# Antibody Fv design against a Vibrio DUF465 domain-containing protein

The binder covers a helical surface of a DUF465 domain-containing protein from Vibrio, where leucine, isoleucine and valine lie among charged and polar side chains.

Target sequence: MNKEVLEVEKEELLGLIRIHQAIIEELDNYDNLVLKSAATRRKKKVVELEKELQAIEMALVIMKEAS

Starting Fv: VH: QVQLQQSGPELVKPGASVKMSCKASGYTFTDYLMGWVKQRTGQGLEWIGEIRPETGFVYYNEKFKDKATLTADKSSNTAYMQLSSLTSEDSAVYFCARRDSYDPRGFDYWGQGTTVTVSS VL: DIELTQSPASLSASVGETVTITCRASGNIKNALAWYQQKQGKSPQLLVYKASKLADGVPSRFSGSGSGTQYSLKINSLQPEDFGSYYCQHYSYSYPSTFGGGTKLEIK

The predicted pose of the binder on its target:
Amino acid sequence: MNKEVLEVEKEELLGLIRIHQAIIEELDNYDNLVLKSAATRRKKKVVELEKELQAIEMALVIMKEAS
Amino acid sequence: QVQLQQSGPELVKPGASVKMSCKASGYTFTDYLMGWVKQRTGQGLEWIGEIRPETGFVYYNEKFKDKATLTADKSSNTAYMQLSSLTSEDSAVYFCARRDSYDPRGFDYWGQGTTVTVSS
Amino acid sequence: DIELTQSPASLSASVGETVTITCRASGNIKNALAWYQQKQGKSPQLLVYKASKLADGVPSRFSGSGSGTQYSLKINSLQPEDFGSYYCQHYSYSYPSTFGGGTKLEIK
Repeated sequence: MNKEVLEVEKEELLGLIRIHQAIIEELDNYDNLVLKSAATRRKKKVVELEKELQAIEMALVIMKEAS
Repeated sequence: QVQLQQSGPELVKPGASVKMSCKASGYTFTDYLMGWVKQRTGQGLEWIGEIRPETGFVYYNEKFKDKATLTADKSSNTAYMQLSSLTSEDSAVYFCARRDSYDPRGFDYWGQGTTVTVSS
Repeated sequence: DIELTQSPASLSASVGETVTITCRASGNIKNALAWYQQKQGKSPQLLVYKASKLADGVPSRFSGSGSGTQYSLKINSLQPEDFGSYYCQHYSYSYPSTFGGGTKLEIK
């Protein structure tokens, strides 16, 4: 596992989270069941992306401790 | 009844570390983000960061990224904050406060605060 | 980062008066704005969220308004228990959260 590859993946996942969060904030301003349901699906996607990020963070910590 | 119970006051020396706790009850711990807020005596509020207990992922204020470490233990419904390399600037009251993960709002419930005093 | 400029920094008013506190954001926060009351020695308490929605148990003499970058908290018919400090906060997931500098409200 290459440290530089993990850092790039980390930055890409953070970018995806920010995109979803911006869309969620826009959708949550509407009192509309379809838009609220779409916002809920994106909130769940943010949770999935955070789990991937946490796994990357743990891997980077392990590499740092081994060096 | 939602309750956030924080650990007691800390008197610590410069250069040391301190770890404080925030025990949640009366709600589903993993449905809310847990935030941490600093308030120096007679001053305003500073956002330190937030953790999602479900994932352990932390969103930090850049100012506090090298000072604070946020963790959560889902089995005990407890969030923690560790402050490192303490200086007099870290003397403050520190609050935990929850925020809805699914319906964005401000912090609707706050802990009572933990006072940290850094003395020479 | 979004900076919140809160004014006035302090305010003195009599019981029964109406006061307005303002919060200006350095960028559009899309109504992700909250107001808090903090009494001396106590934790902050949420008053308003989403710019204009009252939190549970908050008296109707409090109201929030605004959009985009300009937001206000209005307190009608001040009561003695309303003195203390007031803070605005943005809580947008897209940006680190920040608080305004606070307004100290003193009752004459």

All structures and binding changes here are computational predictions, not observations. Binder residues are marked HC (heavy chain) or LC (light chain), and unmarked residues belong to the target. Numbering is sequential along each chain. Each mutant is made from and compared with the working design, the best one so far.

## 1. LC S94V

LC Ser94, in CDR-L3, only grazes Gln21, Ala22 and Glu25. The S94V form is predicted to grip the target more tightly, and becomes the working design. The valine makes no lasting contact, but LC Tyr93 now rests against Ala22, so the benefit may come through loop shape.

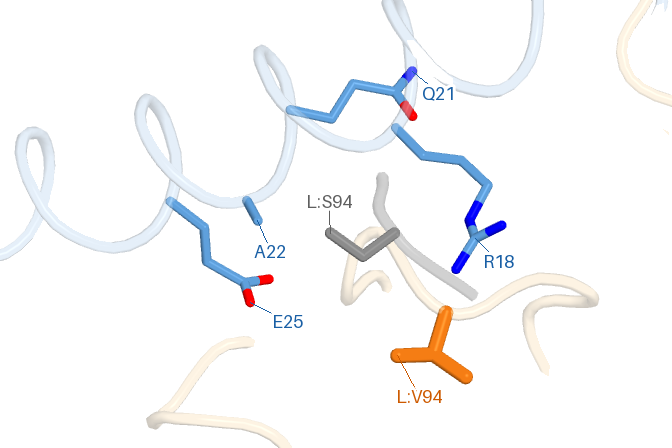
LC S94V near Gln21, Ala22 and Glu25, with the old side chain gray, the new one orange and target residues blue. Each close-up shows one of several predicted models, with close polar atoms joined by dashes; a bond that most other predictions lack is treated as absent in the text.

## 2. HC R52D with LC N31I and S92R

HC Arg52, in CDR-H2, lies against Val47 and forms a salt bridge with Glu50. LC Asn31 brushes Asn29, and LC Ser92 hydrogen-bonds to Glu25. These mutations give a predicted poorer binder and are dropped. The Fv docks differently, with HC Asp52 pairing with Arg42, LC Ile31 touching Val8 and LC Arg92 unpartnered. Reversing the charge opposite Glu50 may disfavor the original placement.

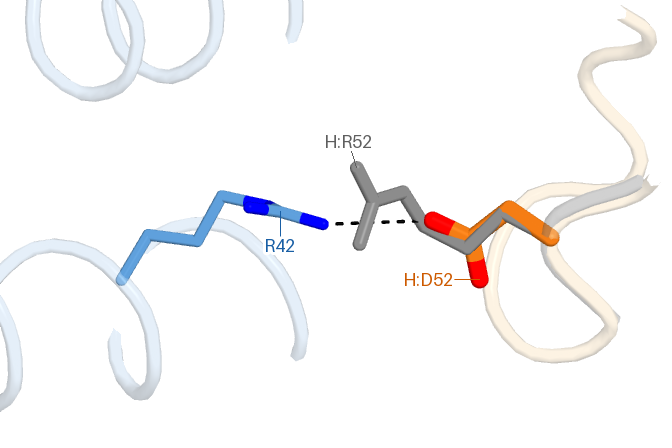
HC R52D near Arg42, with the old binder laid onto the new pose.

## 3. LC A32K

LC Ala32, in CDR-L1, just reaches Glu25. In the model, the A32K variant performs far worse than the working design and is dropped. No reliable binding arrangement emerges, so contacts cannot explain why.

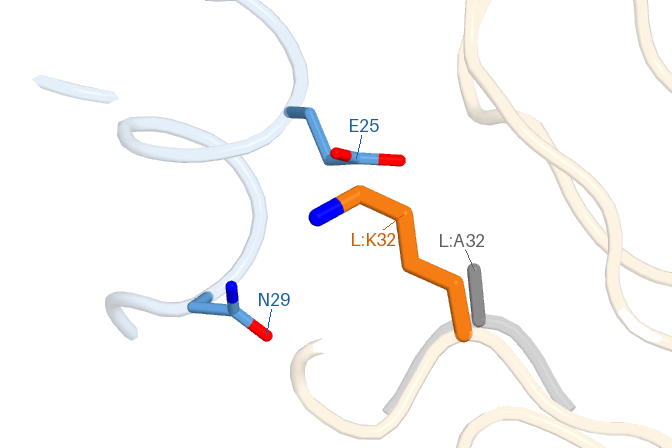
LC A32K near Glu25 and Asn29, laid onto the earlier design's pose.

## 4. LC A32K and Y93T

LC Ala32 grazes Glu25, while LC Tyr93 lies on Gln21 and Ala22 and makes a backbone hydrogen bond to Glu25. The model suggests that the pair leaves affinity far lower, and neither mutation is kept. As with the lysine alone, the Fv cannot be placed with confidence.

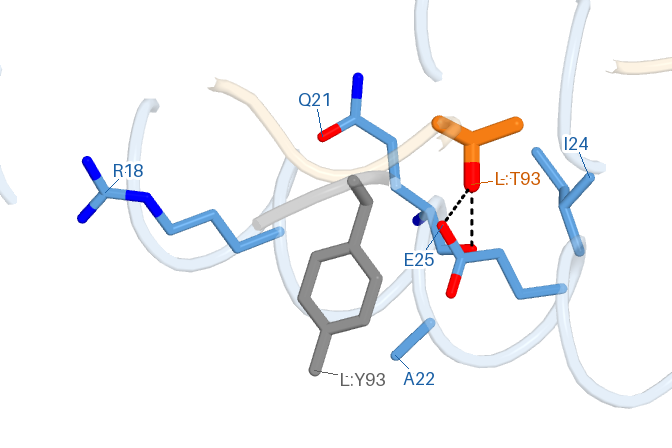
LC Y93T near Gln21, Ala22 and Glu25.

## 5. HC S101A, Y102F and D103S

In CDR-H3, HC Ser101 has no stable contact, HC Tyr102 meets Lys43 through packing and a backbone hydrogen bond, and HC Asp103 brushes Lys43. This form is predicted to grip more tightly, and all three mutations carry forward.

HC Phe102 nestles against Ile24, Lys43 and Val46, HC Ser103 hydrogen-bonds to Asp28, and HC Ala101 stays clear. HC Pro104 now meets Glu25 and Asp28, and LC Lys50 forms a salt bridge with Asp28, although HC Arg52 leaves Val47 and LC Lys30 leaves Glu25. Phenylalanine plausibly suits the nonpolar patch, and removing a negative charge may ease the approach to Asp28, but the contributions cannot be separated.

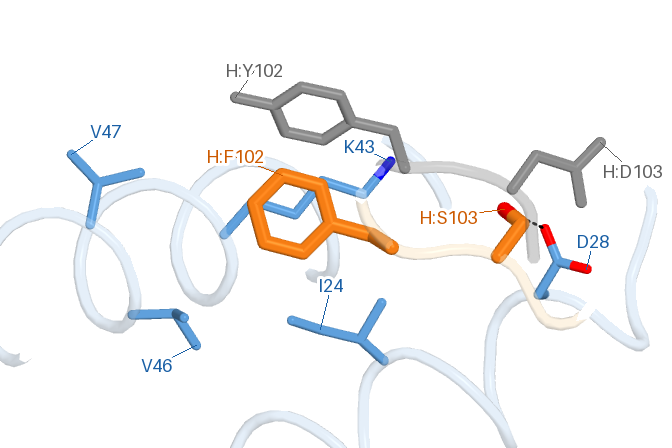
HC Y102F and D103S near Ile24, Asp28, Lys43 and Val46, with the old binder laid onto the new pose.

## 6. HC F57G, Y59F and F102W

HC Phe57 covers Leu14, Glu50, Leu53 and Gln54. HC Tyr59 hydrogen-bonds to Gln21 and Glu50, and HC Phe102 touches Ile24, Lys43 and Val46. The prediction is a far poorer binder with no dependable placement, and the mutant is dropped. The lost ring, lost hydroxyl or bulkier tryptophan could each contribute.

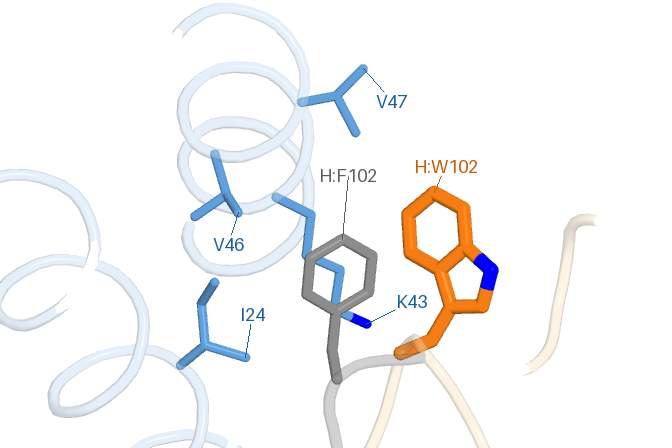
HC F102W near Ile24, Lys43 and Val46, laid onto the earlier design's pose.

## 7. LC Y93T

LC Tyr93 spans Gln21, Ala22 and Glu25, with a backbone hydrogen bond to the last. The Y93T variant performs far worse in the model and is dropped. Threonine reaches only Gln21. Farther off, HC Thr55 loses Lys51 and HC Gly56 loses Gln54, suggesting that in this background the ring helps seat the whole Fv.

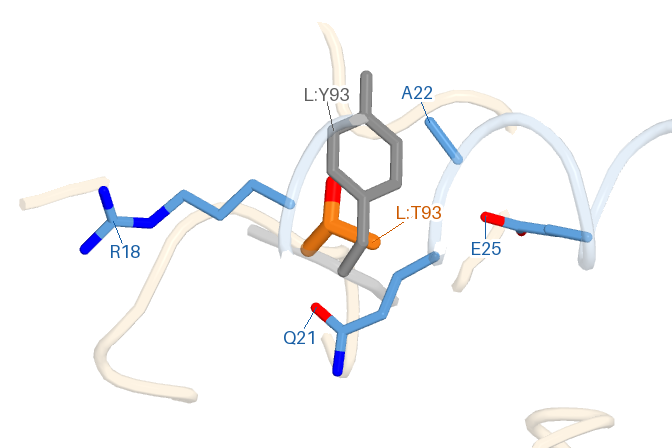
LC Y93T near Arg18, Gln21, Ala22 and Glu25.

## 8. HC F57N and F102E with LC S92K

HC Phe57 covers the patch around Leu14 and Leu53, HC Phe102 covers that around Ile24 and Val46, and LC Ser92 skims Glu25. The model suggests that these mutations leave affinity far lower, so they are discarded. The complex is uncertain, but polar side chains probably suit those patches poorly.

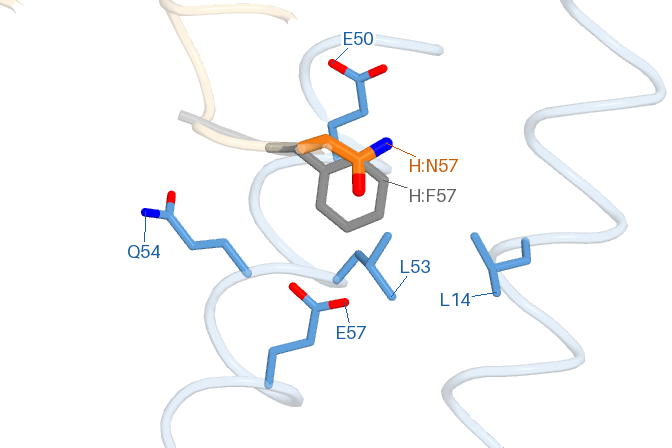
HC F57N near Leu14, Glu50, Leu53 and Gln54.

## 9. HC G56D and F102P with LC S92T

HC Gly56 makes a backbone hydrogen bond to Gln54, HC Phe102 touches Ile24, Lys43 and Val46, and LC Ser92 skims Glu25. This form is predicted to grip less tightly and is dropped. HC Asp56 only brushes Gln54, HC Pro102 keeps just Lys43, and LC Thr92 still skims Glu25. HC Pro104 leaves Glu25, and HC Lys65 nears the like-charged Lys10. Reduced CDR-H3 packing is one likely cost.

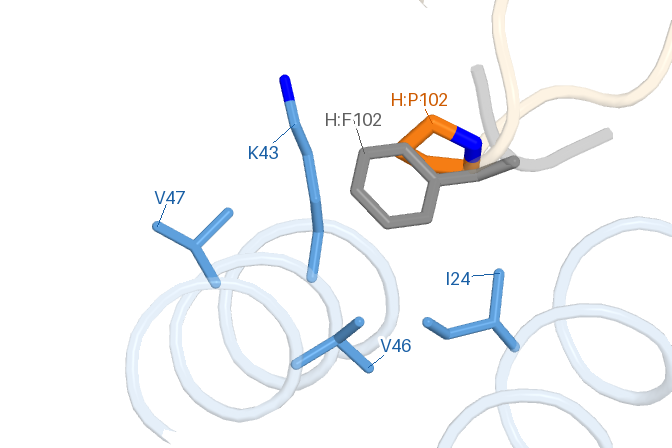
HC F102P near Ile24, Lys43 and Val46.

## 10. LC A32K and Y93T

LC Ala32 now has no stable contact, while LC Tyr93 spans Gln21, Ala22 and Glu25. The pair is predicted to be about on par with the working design, which stays unchanged. LC Lys32 leans on Glu25, LC Thr93 hardly reaches it, and HC Phe102 gains a backbone hydrogen bond to Gln21. Comparison with mutant 7 shows the lysine offsetting Y93T, perhaps by taking over Glu25. The contrast with mutant 4 suggests that this depends on the altered CDR-H3.

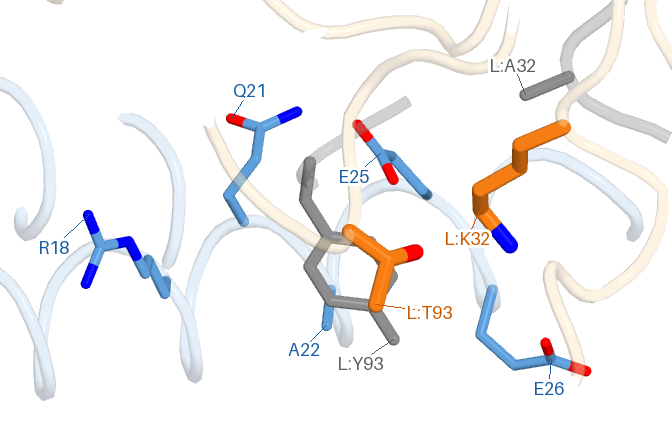
LC Y93T and A32K near Gln21, Ala22, Glu25 and Glu26.

## 11. HC R52I and S103A with LC K50H

HC Arg52 pairs with Glu50, while HC Ser103 and LC Lys50 both hold Asp28. This variant performs far worse in the model and is dropped. It has no trustworthy pose, plausibly because it gives up polar partners for both acids.

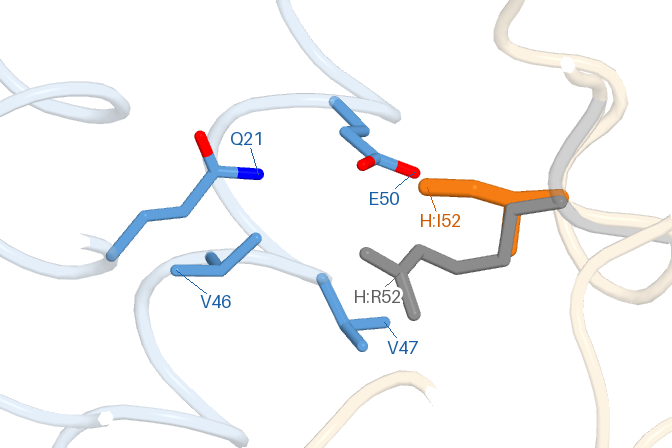
HC R52I near Val47 and Glu50, laid onto the earlier design's pose.

## 12. HC L33I with LC A32K

Neither HC Leu33, in CDR-H1, nor LC Ala32 touches the target steadily. The model suggests that the pair leaves affinity higher, and both carry forward. HC Ile33 stays clear, while LC Lys32 replaces LC Tyr93 in packing against Glu25. Hydrogen bonds form from LC Ser92 to Glu25 and from the HC Phe102 backbone to Gln21. The contacts point to the lysine, though the isoleucine may help indirectly.

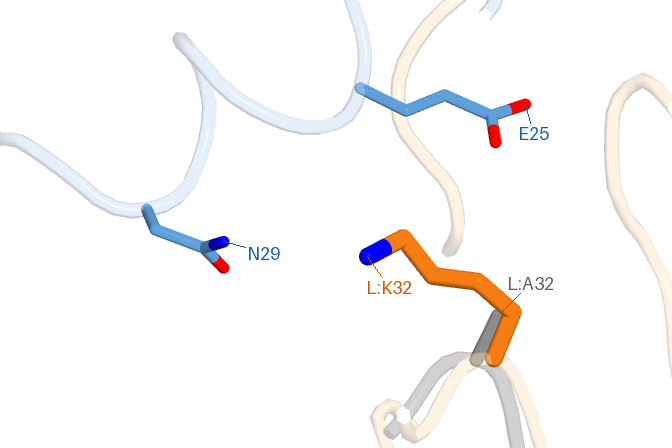
LC A32K near Glu25 and Asn29.

## 13. HC F57Y with LC Y91D and Y93T

HC Phe57 covers Leu14, Glu50 and Leu53, and LC Tyr91 has no lasting contact. LC Tyr93 lies on Gln21 and Ala22, with a backbone hydrogen bond to Glu25. This form is predicted to grip more tightly and becomes the working design.

HC Tyr57 additionally reaches Glu57, LC Thr93 keeps Gln21, and LC Asp91 stays clear. Salt bridges join HC Arg105 to Asp28 and LC Lys32 to Glu25, while HC Pro104 leaves Asp28. Better charge pairing may explain the gain, which no single mutation can claim.

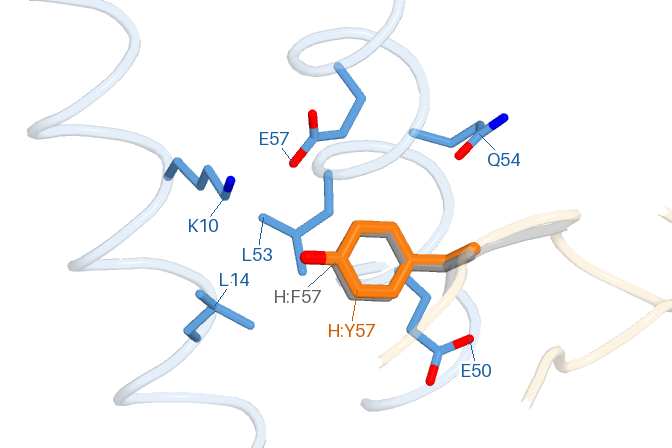
HC F57Y near Leu14, Glu50, Leu53 and Glu57.

## 14. HC F102K

HC Phe102 sits against Ile24, Lys43 and Val46, with a backbone hydrogen bond to Gln21. F102K gives a predicted far poorer binder and is dropped. The lysine makes only a backbone hydrogen bond to Lys43. HC Tyr57 loses Glu57, and LC Lys32 loses its salt bridge. A positive charge probably fits badly on a nonpolar patch beside Lys43.

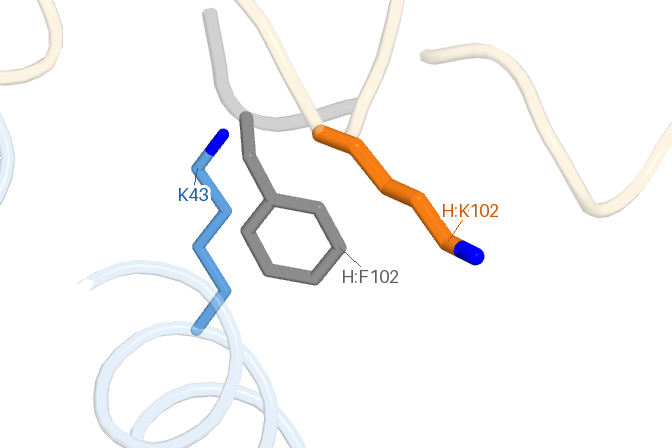
HC F102K near Lys43, with the old binder laid onto the new pose.

## 15. HC Y57F and Y59L with LC K32F

HC Tyr57 covers Leu14, Glu50, Leu53 and Glu57, HC Tyr59 hydrogen-bonds to Glu50, and LC Lys32 pairs with Glu25. In the model, this variant performs far worse and is dropped.

The pose shifts. HC Phe57 keeps Glu50 and Leu53, HC Leu59 grazes Leu14, LC Phe32 lies on Ala22 and Glu25, and HC Thr55 releases Val47 and Glu50. The lost polar bonds probably outweigh new CDR-H3 contacts with Val47 and Glu25.

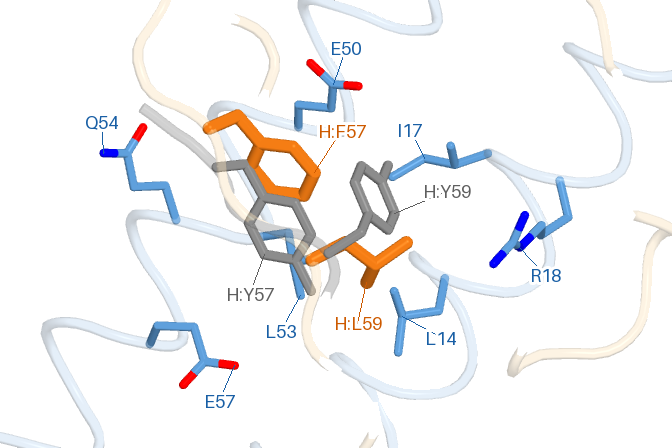
HC Y57F and Y59L near Leu14, Glu50, Leu53 and Glu57.

## 16. HC F102Y with LC K32A and T93Y

HC Phe102 engages Gln21, Ile24, Lys43 and Val46, LC Lys32 pairs with Glu25, and LC Thr93 touches Gln21. The model suggests that restoring the starting residues leaves affinity lower, so the working design stands. HC Tyr102 keeps the packing but lacks the Gln21 bond, LC Ala32 loses Glu25, and LC Tyr93 touches only Gln21. HC Lys65 also nears Lys10. The missing salt bridge and hydrogen bond are plausible causes.

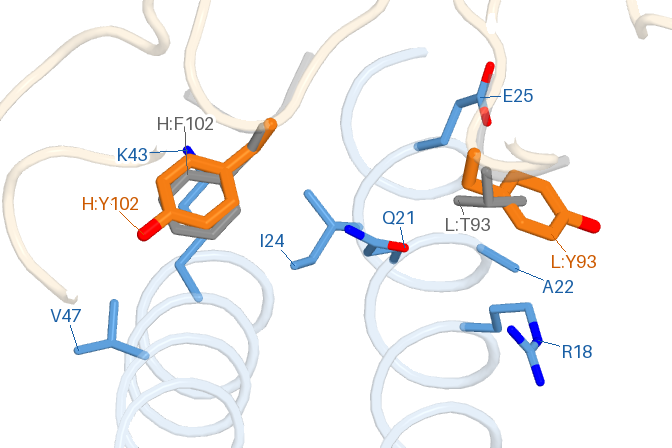
HC F102Y and LC T93Y near Gln21, Ile24, Glu25 and Lys43.

## What the target wants from a binder

The best design is mutant 13, predicted to bind far better than the start, with a confidently modelled interface. It carries HC L33I, F57Y, S101A, Y102F and D103S, and LC A32K, Y91D, Y93T and S94V.

Final Fv: VH: QVQLQQSGPELVKPGASVKMSCKASGYTFTDYIMGWVKQRTGQGLEWIGEIRPETGYVYYNEKFKDKATLTADKSSNTAYMQLSSLTSEDSAVYFCARRDAFSPRGFDYWGQGTTVTVSS VL: DIELTQSPASLSASVGETVTITCRASGNIKNKLAWYQQKQGKSPQLLVYKASKLADGVPSRFSGSGSGTQYSLKINSLQPEDFGSYYCQHDSTVYPSTFGGGTKLEIK

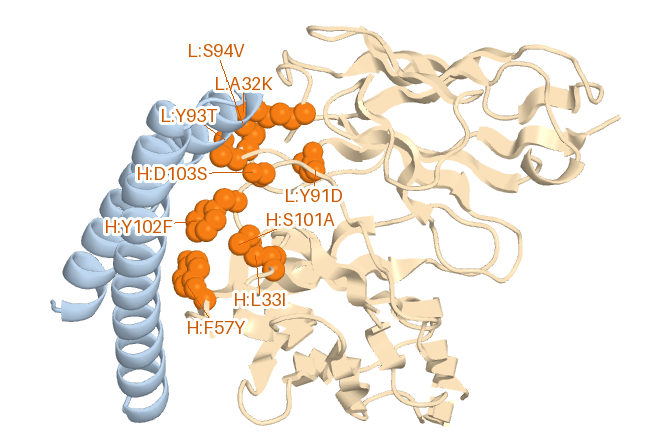
The final complex, with the target pale blue, the binder pale orange and side chains that differ from the start as orange spheres.

The predictions favor aromatic rings on the nonpolar patches: HC Phe102 against Ile24 and Val46, and HC Tyr57 or Phe57 against Leu14 and Leu53. They also favor positive charges and hydroxyls facing the target's acids. Glu50 takes HC Arg52, HC Thr55 and HC Tyr59; Asp28 takes HC Ser103, HC Arg105 and LC Lys50; and Glu25 takes LC Lys32.

Context matters: LC Lys32 is favored only with the altered CDR-H3, and LC Thr93 is tolerated only alongside both. The predictions argue against lysine at HC 102 and, less certainly because those mutations came in groups, against removing the ring at HC 57 or stripping the acids of their partners.